The target is a toxin of the RelE/ParE family, from a type II toxin-antitoxin system in Alicyclobacillaceae. Its site combines strands, an adjoining loop and neighbouring helices, and the binder is a nanobody. All structures and binding outcomes here come from computational prediction, not from measurement.

Target sequence: MREGGSSYDIVLYEDDRGNSEIADFLAQVAEDAAAGKKDAVTLKKQIDLNLELLKQAGTRIGKPYVDHIDGPIWELRPGRYRVLFVGWNGSHFVLLHHFMKSTQKTPRREIEKAKREYSQWVKSHGQ

Starting nanobody sequence: QVQLQESGGGLVQAGGSLRLSCAASGNEYLLNRMGWYRQAPGKEREFVAAIFRTGTTYYADSVKGRFTISRDNAKNTVYLQMNSLKPEDTAVYYCASGGRRYWGQGTQVTVSS

Computed backbone of the complex, before any changes:
């Protein structure tokens, strides 16, 4: 049982039809890692570490694991991928979607997508 | 992939209760959000209730106060306790995971007046 304060739960964003690009991505990485694909094994370890750190300490874990992007939007940094996420209701983080890193800066289209996803999440689930 | 199997449907008189179960297997990320939908004859499938692994729940307005969704993460099983049943609750109830992506085969609930 968690004793107030620093523990967080992770939930996964779903659109209004219940599709979750982030759940599909995470599931595929796990399946590829179980099949012994070396890149996926490495990526899965990075994702698992990042998520465990996020659960235990939130965004205070800092670089190289997370980075602040814009307003409520944060970024996890597993390998060549990025996962945009937000805090929600004081005790959760919502993973929104992933993309593959192609530049130093997070592309504006990914930030705008995350803002739309967060807005939809709030309409569906409250603050 | 995901496999979902419902059980617990049946015939019940109005005002009665039933408890549905959904046994699930699959990747944990695909089972993060699970729920129930229902489909009456000639109608589209409609949302009933959902629950995250964290225990957070959501209900359609038509069932709030009468239905309770819960889950046992150790068993990968989701439950729908349906109380104060009405004839309009008659439908095939489907377990779903990933919102509306993975479905069980459905279990019939019939509420007689």
């Amino acid at each position: 049982m968690r004793e107030g304060g620093s523990s967080y739960d992770i939930v996964l964003y779903e659109d209004d039809r219940g599709n979750s690009e982030i759940a599909d991505f995470l599931a595929q990485v796990a399946e590829d890692a179980a099949a012994g694909k070396k890149d996926a094994v490495t990526l899965k370890k990075q994702i698992d570490l990042n998520l465990e750190l996020l659960k235990q300490a939130g965004t205070r874990i800092g670089k190289p694991y997370v980075d602040h992007i814009d307003g409520p939007i944060w970024e996890l940094r597993p390998g060549r991928y990025r996962v945009l996420f937000v805090g929600w209701n004081g005790s959760h983080f919502v993973l929104l979607h992933h993309f593959m890193k192609s530049t130093q800066k997070t592309p504006r289209r990914e930030i705008e997508k995350a803002k739309r996803e967060y807005s939809q999440w709030v309409k569906s689930h409250g603050q | 992939q995901v496999q979902l199997q419902e059980s617990g449907g049946g015939l019940v008189q109005a005002g009665g209760s039933l408890r549905l179960s959904c046994a699930a297997s699959g990747n944990e990320y695909l089972l993060n959000r699970m729920g129930w939908y229902r489909q009456a004859p000639g109608k589209e499938r409609e949302f009933v209730a959902a629950i995250f692994r964290t225990g957070t729940t959501y209900y359609a307005d038509s069932v709030k106060g009468r239905f309770t969704i819960s889950r046992d993460n150790a068993k990968n099983t989701v439950y729908l306790q349906m109380n104060s049943l009405k004839p309009e609750d008659t439908a095939v109830y489907y377990c779903a995971s990933g919102g509306r992506r993975y479905w069980g085969q459905g279990t019939q609930v019939t509420v007689s007046s």

Residues are numbered sequentially along each chain, with no antibody numbering scheme. Every mutation is in the nanobody, and each trial is compared with the template, the best design up to that point.

## Trial 1: Positions 99 and 101

What follows from Gly99→Met + Arg101→Lys in CDR3? The glycine's backbone hydrogen-bonds to target Glu14 and Gly18, and the arginine forms a salt bridge with target Asp24.

The variant ranks worse and has no reliable pose. Lysine keeps the charge, but may not reproduce arginine's geometry, and methionine may crowd the loop.

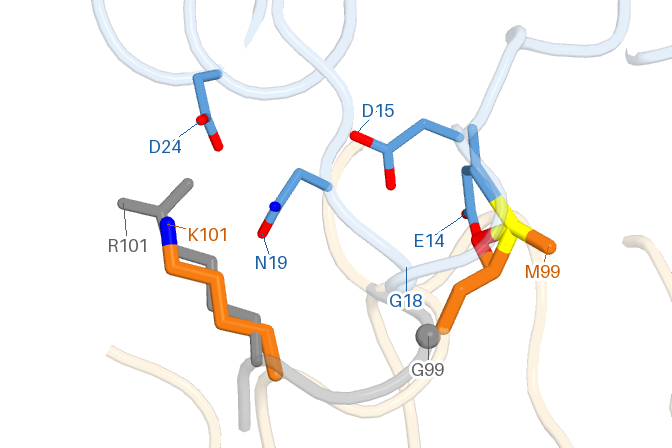
Gly99→Met + Arg101→Lys near target Glu14, Gly18 and Asp24, with old side chains gray, new ones orange and target residues blue. In every panel, a dashed line is a polar contact in that particular model; a bond that most other predictions lack is treated as absent in the text.

## Trial 2: Positions 27, 30 and 100

Asn27 touches target Ala27, Leu30 lies against target Ala23 and Ala27, and Arg100 meets target Arg17. How does Asn27→Lys + Leu30→Ser + Arg100→Val fare?

It is expected to reduce affinity sharply, and its placement is uncertain. Small, polar serine may cover the helix's alanines poorly.

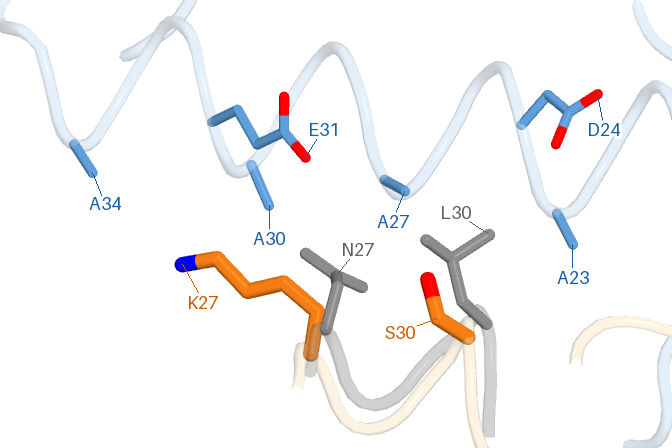
Asn27→Lys + Leu30→Ser, overlaid on the earlier pose, near target Ala23 and Ala27.

## Trial 3: Positions 54 and 101

What does Thr54→Ser + Arg101→Leu do, given that Thr54 rests on target Asp9 and His92 and Arg101 pairs with target Asp24?

It ranks worse, with no dependable binding mode. Leucine cannot form a salt bridge, which may explain the drop.

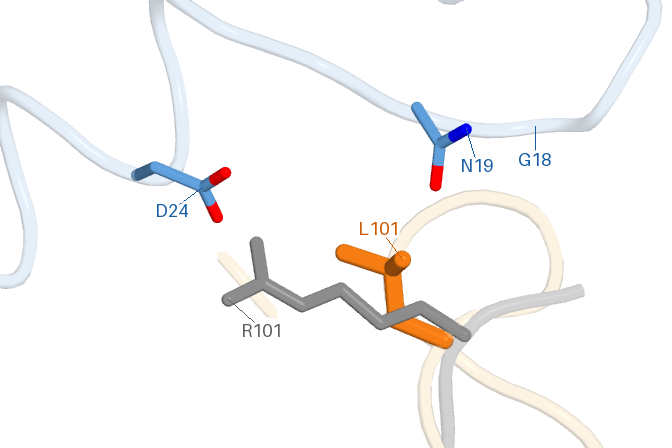
Arg101→Leu, overlaid on the earlier pose, near target Asn19 and Asp24.

## Trial 4: Positions 29 and 33

In CDR1, Tyr29 contacts target Leu26 and Arg33 makes a salt bridge with target Glu14. What is the effect of Tyr29→Phe + Arg33→His?

The design ranks far worse and cannot be placed with confidence. Phenylalanine lacks the hydroxyl, and histidine, short and mostly neutral, is probably a poor partner for the glutamate.

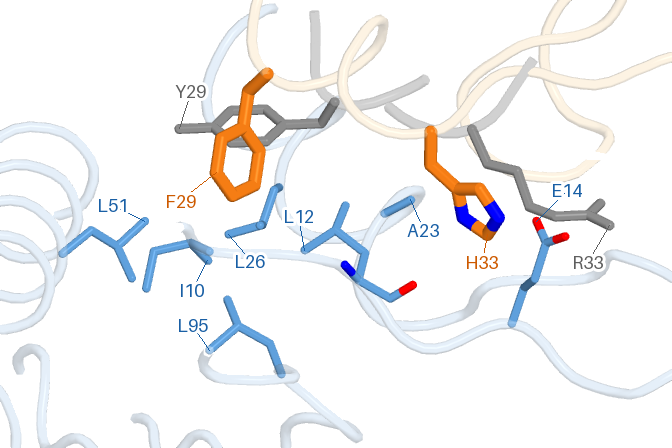
Tyr29→Phe + Arg33→His near target Leu12, Glu14 and Leu26.

## Trial 5: Positions 33 and 99

Arg33 and the Gly99 backbone both engage target Glu14. What happens with Arg33→Asp + Gly99→Ser?

This pair is expected to reduce affinity, and no clear pose emerges. Aspartate plausibly turns attraction to Glu14 into repulsion.

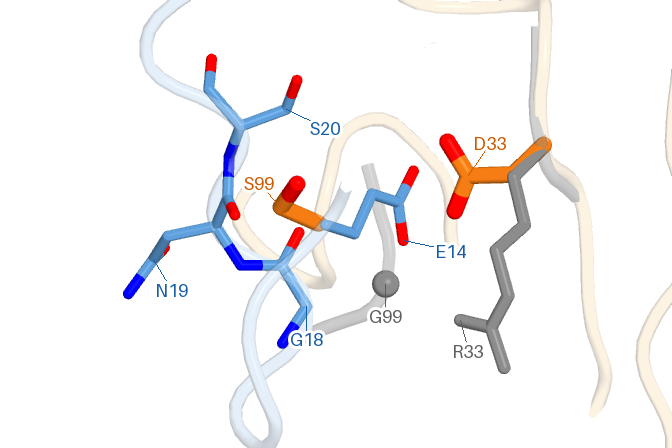
Arg33→Asp + Gly99→Ser, overlaid on the earlier pose, near target Glu14 and Gly18.

## Trial 6: Positions 29 and 32

How does Tyr29→Ala + Asn32→Asp compare, when the old residues touch target Leu26 and Leu12, respectively?

It ranks worse, and its position is unresolved. Removing a ring and adding a charge may both be unsuitable beside these leucines.

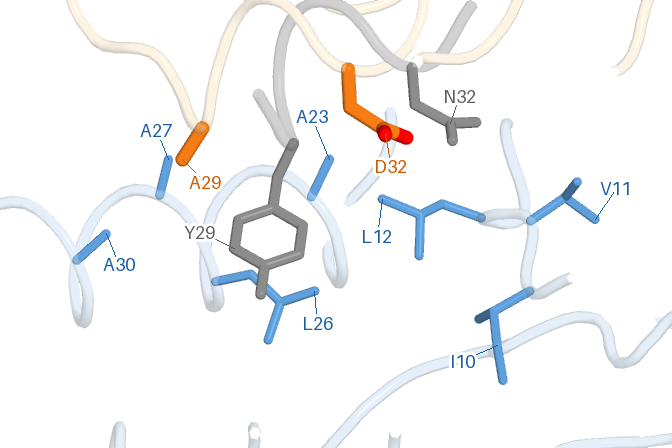
Tyr29→Ala + Asn32→Asp near target Ile10, Leu12 and Leu26.

## Trial 7: Positions 32 and 58

Asn32 sits against target Leu12, and CDR2's Tyr58 against target His125. What comes of Asn32→Trp + Tyr58→Leu?

The pair is expected to enhance affinity greatly and becomes the template. Trp32 covers target Ile10 and Leu12 and hydrogen-bonds to the Ile10 backbone, while Leu58 only grazes target Trp88 and His125. Binder Arg33 and Thr56 gain hydrogen bonds to target His125 and Asp9, respectively. Tryptophan is the likelier contributor, since its broad ring and NH group suit a hydrophobic strand with an available backbone.

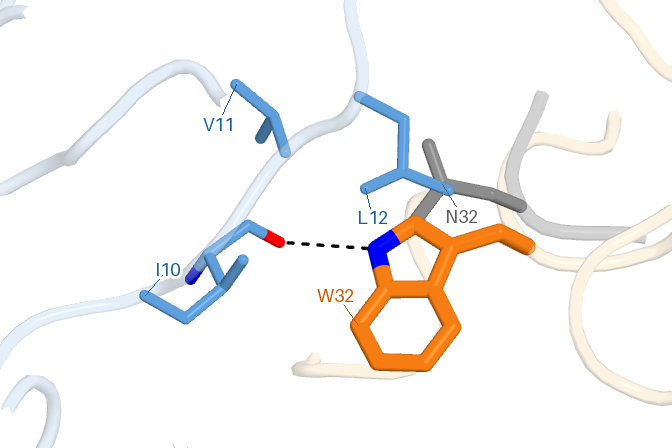
Asn32→Trp beside target Ile10, Val11 and Leu12.

## Trial 8: Positions 32 and 33

What about Trp32→Tyr + Arg33→Tyr? Trp32 holds target Ile10 and Leu12, while Arg33 bonds with target Glu14 and His125.

The result ranks far worse, without a trustworthy pose. Tyrosine probably replaces neither the indole's shape nor the arginine's charge.

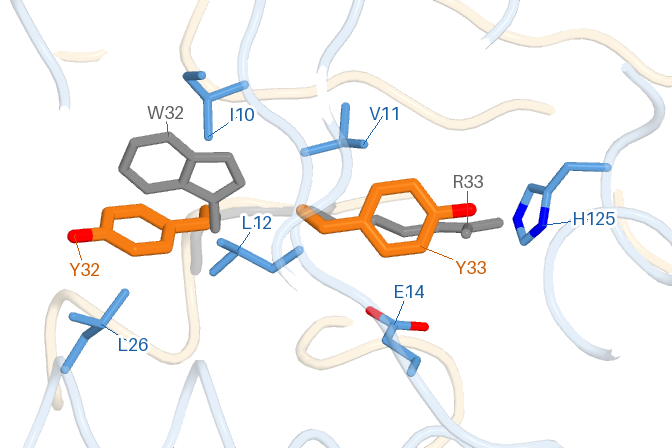
Trp32→Tyr + Arg33→Tyr, overlaid on the earlier pose, near target Ile10, Leu12 and Glu14.

## Trial 9: Positions 29 and 58

Tyr29 now lies along target Ala23, Leu26, Ala27 and Ala30, and Leu58 skims target Trp88 and His125. Where does Tyr29→His + Leu58→Ala rank?

It ranks far worse, and the complex is poorly defined. Histidine may be too small and polar for this nonpolar helix face.

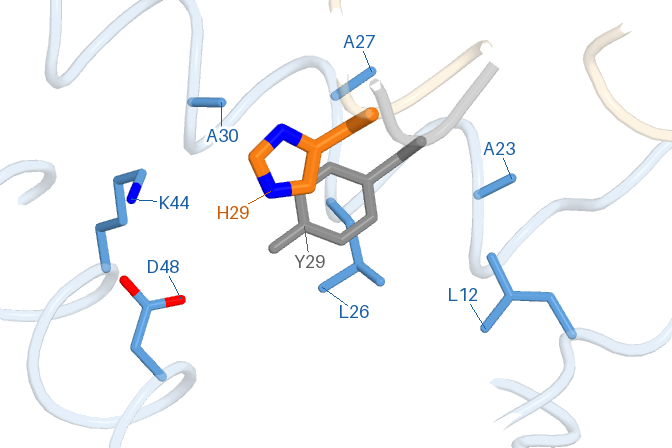
Tyr29→His near target Ala23, Leu26, Ala27 and Ala30.

## Trial 10: Positions 30, 54 and 58

Leu30 touches target Ala27, Thr54 meets target Asp9 and bonds to the Ile10 backbone, and Leu58 makes little contact. What does Leu30→Ile + Thr54→Gly + Leu58→Phe bring?

It ranks better, and all three mutations enter the template. Ile30 keeps the alanine contact, Gly54 nearly leaves the interface, and Phe58 nestles against target Trp88, Trp121 and His125. The pose shifts, bringing binder Glu28 into a salt bridge with target Lys44, though also near the like-charged Asp48. Aromatic packing may help, but its share is not isolated.

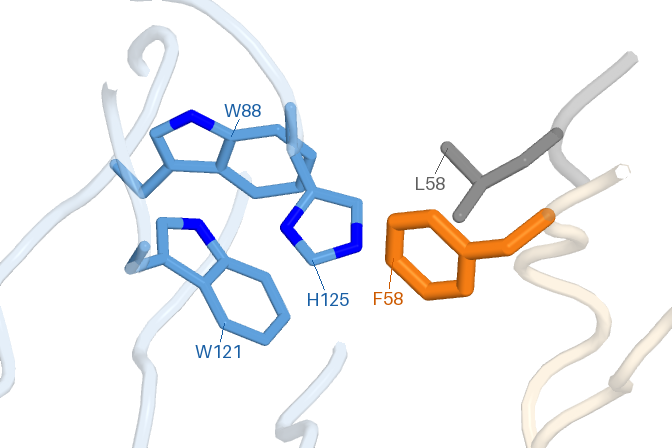
Leu58→Phe beside target Trp88, Trp121 and His125.

## Trial 11: Positions 32 and 56

How does the design respond to Trp32→His + Thr56→Ser? Trp32 now reaches target Ile10, Leu12, Leu26 and Leu51, and Thr56 contacts target Asp9, Val11 and His92.

The change is expected to reduce affinity. In a shifted pose, His32 bonds to the backbone of target Ile10 and Leu12 but loses Leu26 and Leu51, and Ser56 retains only His92. An extra hydrogen bond apparently does not make up for the lost contacts.

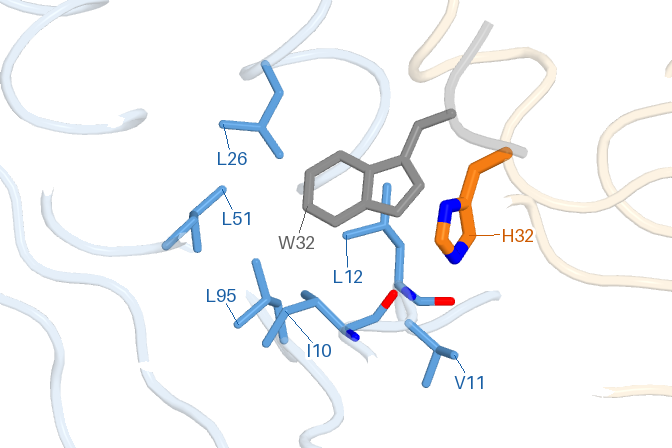
Trp32→His near target Ile10, Leu12, Leu26 and Leu51.

## Trial 12: Positions 29 and 58

Tyr29 contacts target Leu26, Ala30, Lys44 and Ile47 and hydrogen-bonds to Asp48, while Phe58 rests on target Trp88, Trp121 and His125. What follows from Tyr29→Trp + Phe58→Thr?

The pair is expected to enhance affinity and is carried forward. Trp29 keeps those contacts and adds packing against target Val29 and Asp48. Thr58 trades aromatic packing for hydrogen bonds to target Glu14 and His125. Binder Arg33 and Tyr37 gain bonds to the target's Gly18 backbone, although Thr56 releases Asp9. Fuller packing between the helices and a tighter hold on the loop could both contribute.

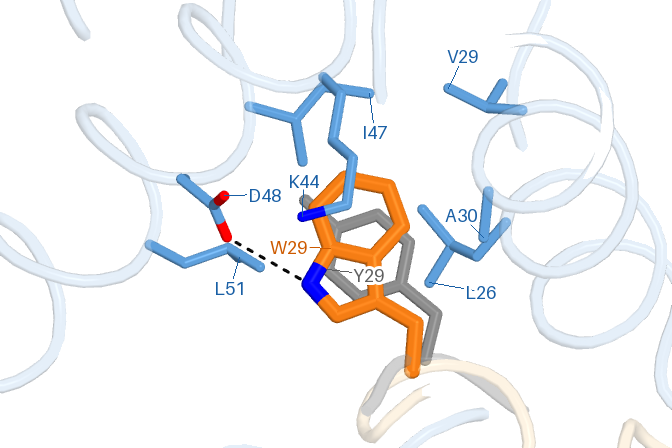
Tyr29→Trp among target Leu26, Val29, Ala30, Lys44, Ile47 and Asp48.

## Trial 13: Positions 30, 57 and 101

Ile30 covers target Ala27 and Ala30, Thr57 brushes target His125, and Arg101 engages target Asp24, Gln28 and Glu31. What is the outcome of Ile30→Val + Thr57→Ile + Arg101→Tyr?

It ranks far worse. Val30 scarcely reaches target Ala27, Ile57 has no stable partner, and Tyr101 bonds to target Asn19 instead. The pose moves and Trp29 loses part of its packing. Giving up the Glu31 salt bridge and the alanine cover probably loosens the grip on this helix.

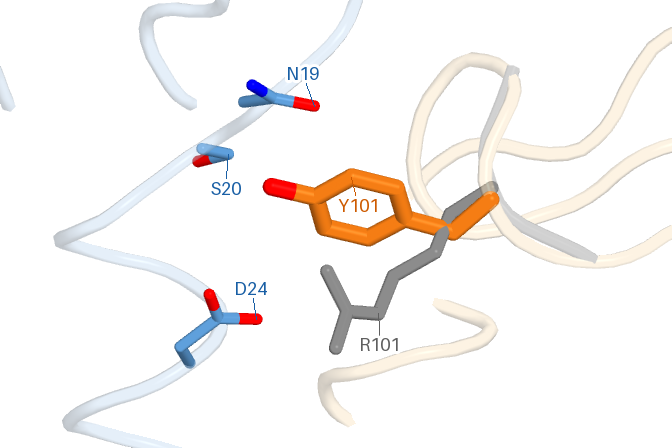
Arg101→Tyr, with the old binder overlaid on the new pose, near target Asn19 and Asp24.

## Trial 14: Positions 29, 32 and 101

What does Trp29→Tyr + Trp32→Asn + Arg101→Lys do? Trp29 sits between target Leu26 and Ile47, Trp32 spans target Ile10 to Leu51, and Arg101 pairs with target Glu31.

A large reduction in affinity is expected. The nanobody shifts, Tyr29 touches only target Leu12 and Leu26, and Asn32 hardly meets the strand. Lys101 forms a salt bridge with target Asp24, which seemingly cannot offset so much lost hydrophobic contact.

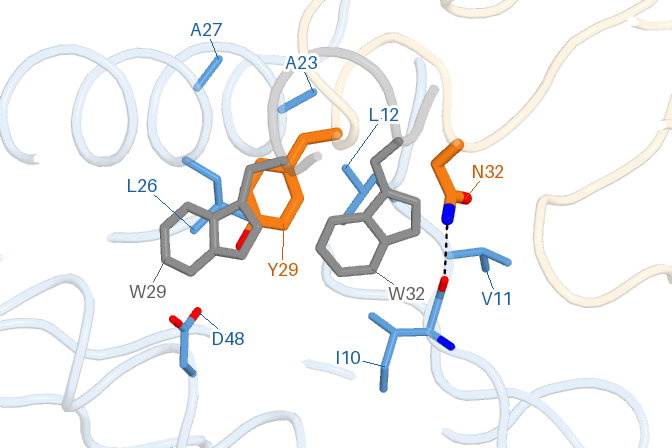
Trp29→Tyr + Trp32→Asn near target Ile10, Leu12, Leu26 and Asp48.

## Trial 15: Positions 29, 54 and 98

Trp29 bonds to target Asp48, Gly54 lies just by target Asp9, and Gly98 just by target Ala23 and Asp24. How does Trp29→Met + Gly54→Tyr + Gly98→Asp fare?

This variant ranks far worse. Met29 keeps target Leu26, Ala30 and Ile47 but loses the hydrogen bond, and Tyr54 contacts target Asp9 and Lys55. Asp98 bonds to the target's Asp24 backbone, yet sits near that residue's negative charge. Repulsion and thinner packing at position 29 may outweigh the new contacts.

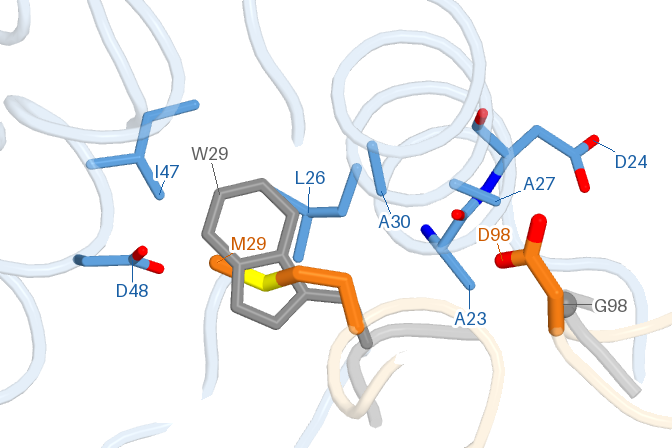
Trp29→Met + Gly98→Asp near target Asp24, Leu26, Ile47 and Asp48.

## Trial 16: Positions 27 and 33

Asn27 touches target Ala30, and Arg33 links target Glu14 with the Gly18 backbone. What results from Asn27→Val + Arg33→Gln?

It is expected to reduce affinity substantially. Val27 keeps the alanine contact, but Gln33 bonds to the target's Leu12 backbone instead of the loop. The pose shifts, Trp32 loses its bond to target Ile10, and binder Arg53 approaches the like-charged target Lys55. Arg33's charge and reach may therefore help position the whole nanobody.

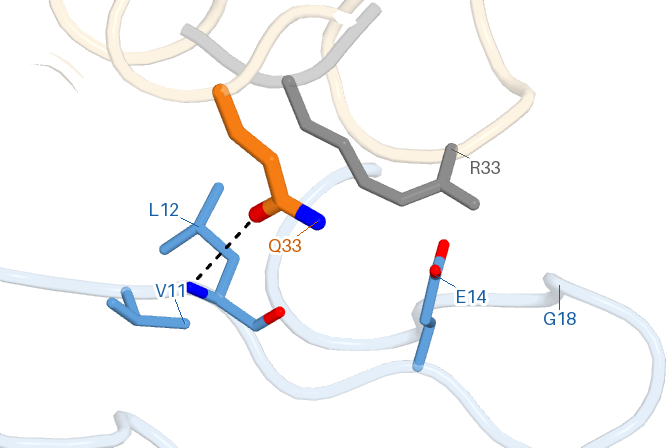
Arg33→Gln near target Leu12, Glu14 and Gly18.

## Trial 17: Positions 27 and 29

With Asn27 on target Ala30 and Trp29 spanning target Leu26 to Asp48, where does Asn27→Tyr + Trp29→Phe rank?

It ranks far worse. Tyr27 takes over much of the tryptophan's site, including the Asp48 hydrogen bond, and Phe29 moves to target Leu51. Binder Trp32 loses its packing on target Leu12, Leu26 and Leu51. Filling the site from another position appears to pull CDR1 out of register.

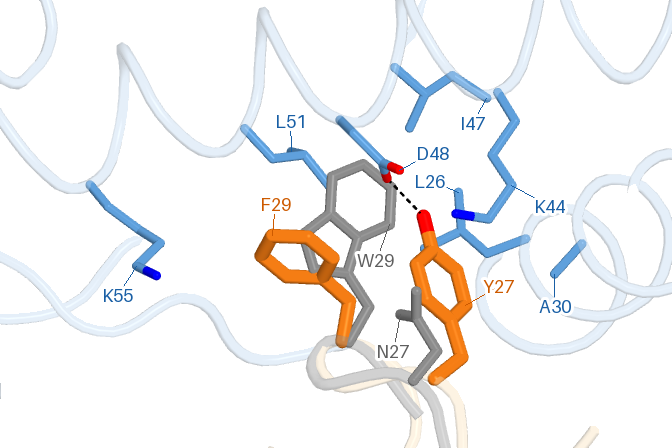
Asn27→Tyr + Trp29→Phe, with the old binder overlaid on the new pose, near target Leu26, Asp48 and Leu51.

## Trial 18: Positions 58 and 102

Thr58 hydrogen-bonds to target Glu14 and His125, while Tyr102 rests on target Ala27 and bonds to Glu31. What is the effect of Thr58→Asp + Tyr102→Glu?

The pair ranks worse. Asp58 keeps only a faint touch on target His125, Glu102 finds no lasting contact, and the shifted pose costs Trp29 some packing. The target's glutamates probably repel both new carboxylates.

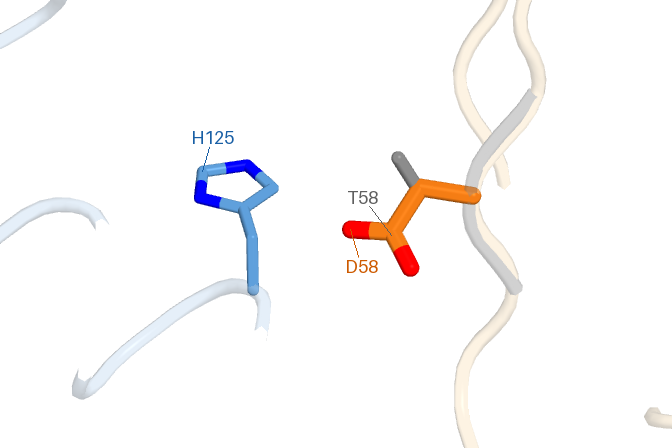
Thr58→Asp, with the old binder overlaid on the new pose, near target His125.

## Trial 19: Positions 29, 32 and 56

What comes of Trp29→Glu + Trp32→Ile + Thr56→Phe? The tryptophans pack around target Leu26 and bond to Asp48 and Ile10, respectively, while Thr56 touches target Val11 and Trp88 and bonds to His92.

The design ranks far worse and yields no credible pose. Glutamate would bring negative charge toward target Asp48, and the other two new side chains cannot hydrogen-bond, so all three may contribute.

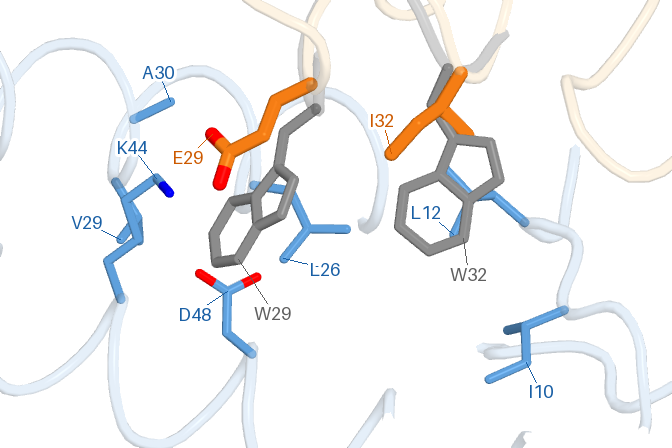
Trp29→Glu + Trp32→Ile, overlaid on the earlier pose, near target Ile10, Leu26 and Asp48.

## What this target wants

The best design comes from trial 12 and carries Tyr29→Trp + Leu30→Ile + Asn32→Trp + Thr54→Gly + Tyr58→Thr. It ranks far better than the start, and its interface is predicted with confidence.

Final nanobody sequence: QVQLQESGGGLVQAGGSLRLSCAASGNEWILWRMGWYRQAPGKEREFVAAIFRGGTTTYADSVKGRFTISRDNAKNTVYLQMNSLKPEDTAVYYCASGGRRYWGQGTQVTVSS

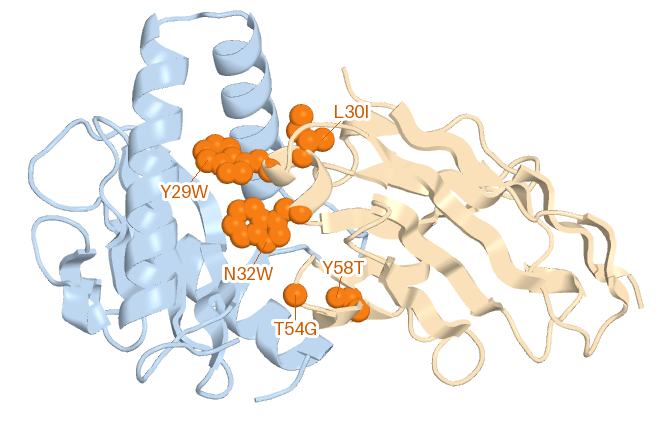
The final complex, with the target pale blue, the nanobody pale orange and side chains that differ from the start as orange spheres.

Every trial combines mutations, so preferences at single positions are inferences. The predictions favor two large aromatics in CDR1 that can also donate hydrogen bonds. Trp29 packs between the helices and bonds to target Asp48, while Trp32 covers target Ile10, Leu12, Leu26 and Leu51 and bonds to the strand's backbone. Beside them, hydrophobic Ile30 suits the helix's alanines.

Around this core, the predictions favor arginines facing acids: Arg33 at target Glu14 and Arg101 at target Glu31, with Tyr102 alongside. Small hydroxyl side chains fit CDR2, where Thr56 bonds to target His92 and Thr58 to target Glu14 and His125, though phenylalanine at 58 also appears in an improved design. The target's Arg17–Asn19 loop is held by binder Arg100 and framework residues Tyr37, Glu44 and Phe47.

The predictions argue against shrinking either tryptophan, replacing Arg33 or Arg101, and placing acidic side chains near target Glu14, Asp24, Glu31 or Asp48. They also disfavor new contacts that displace the tryptophans.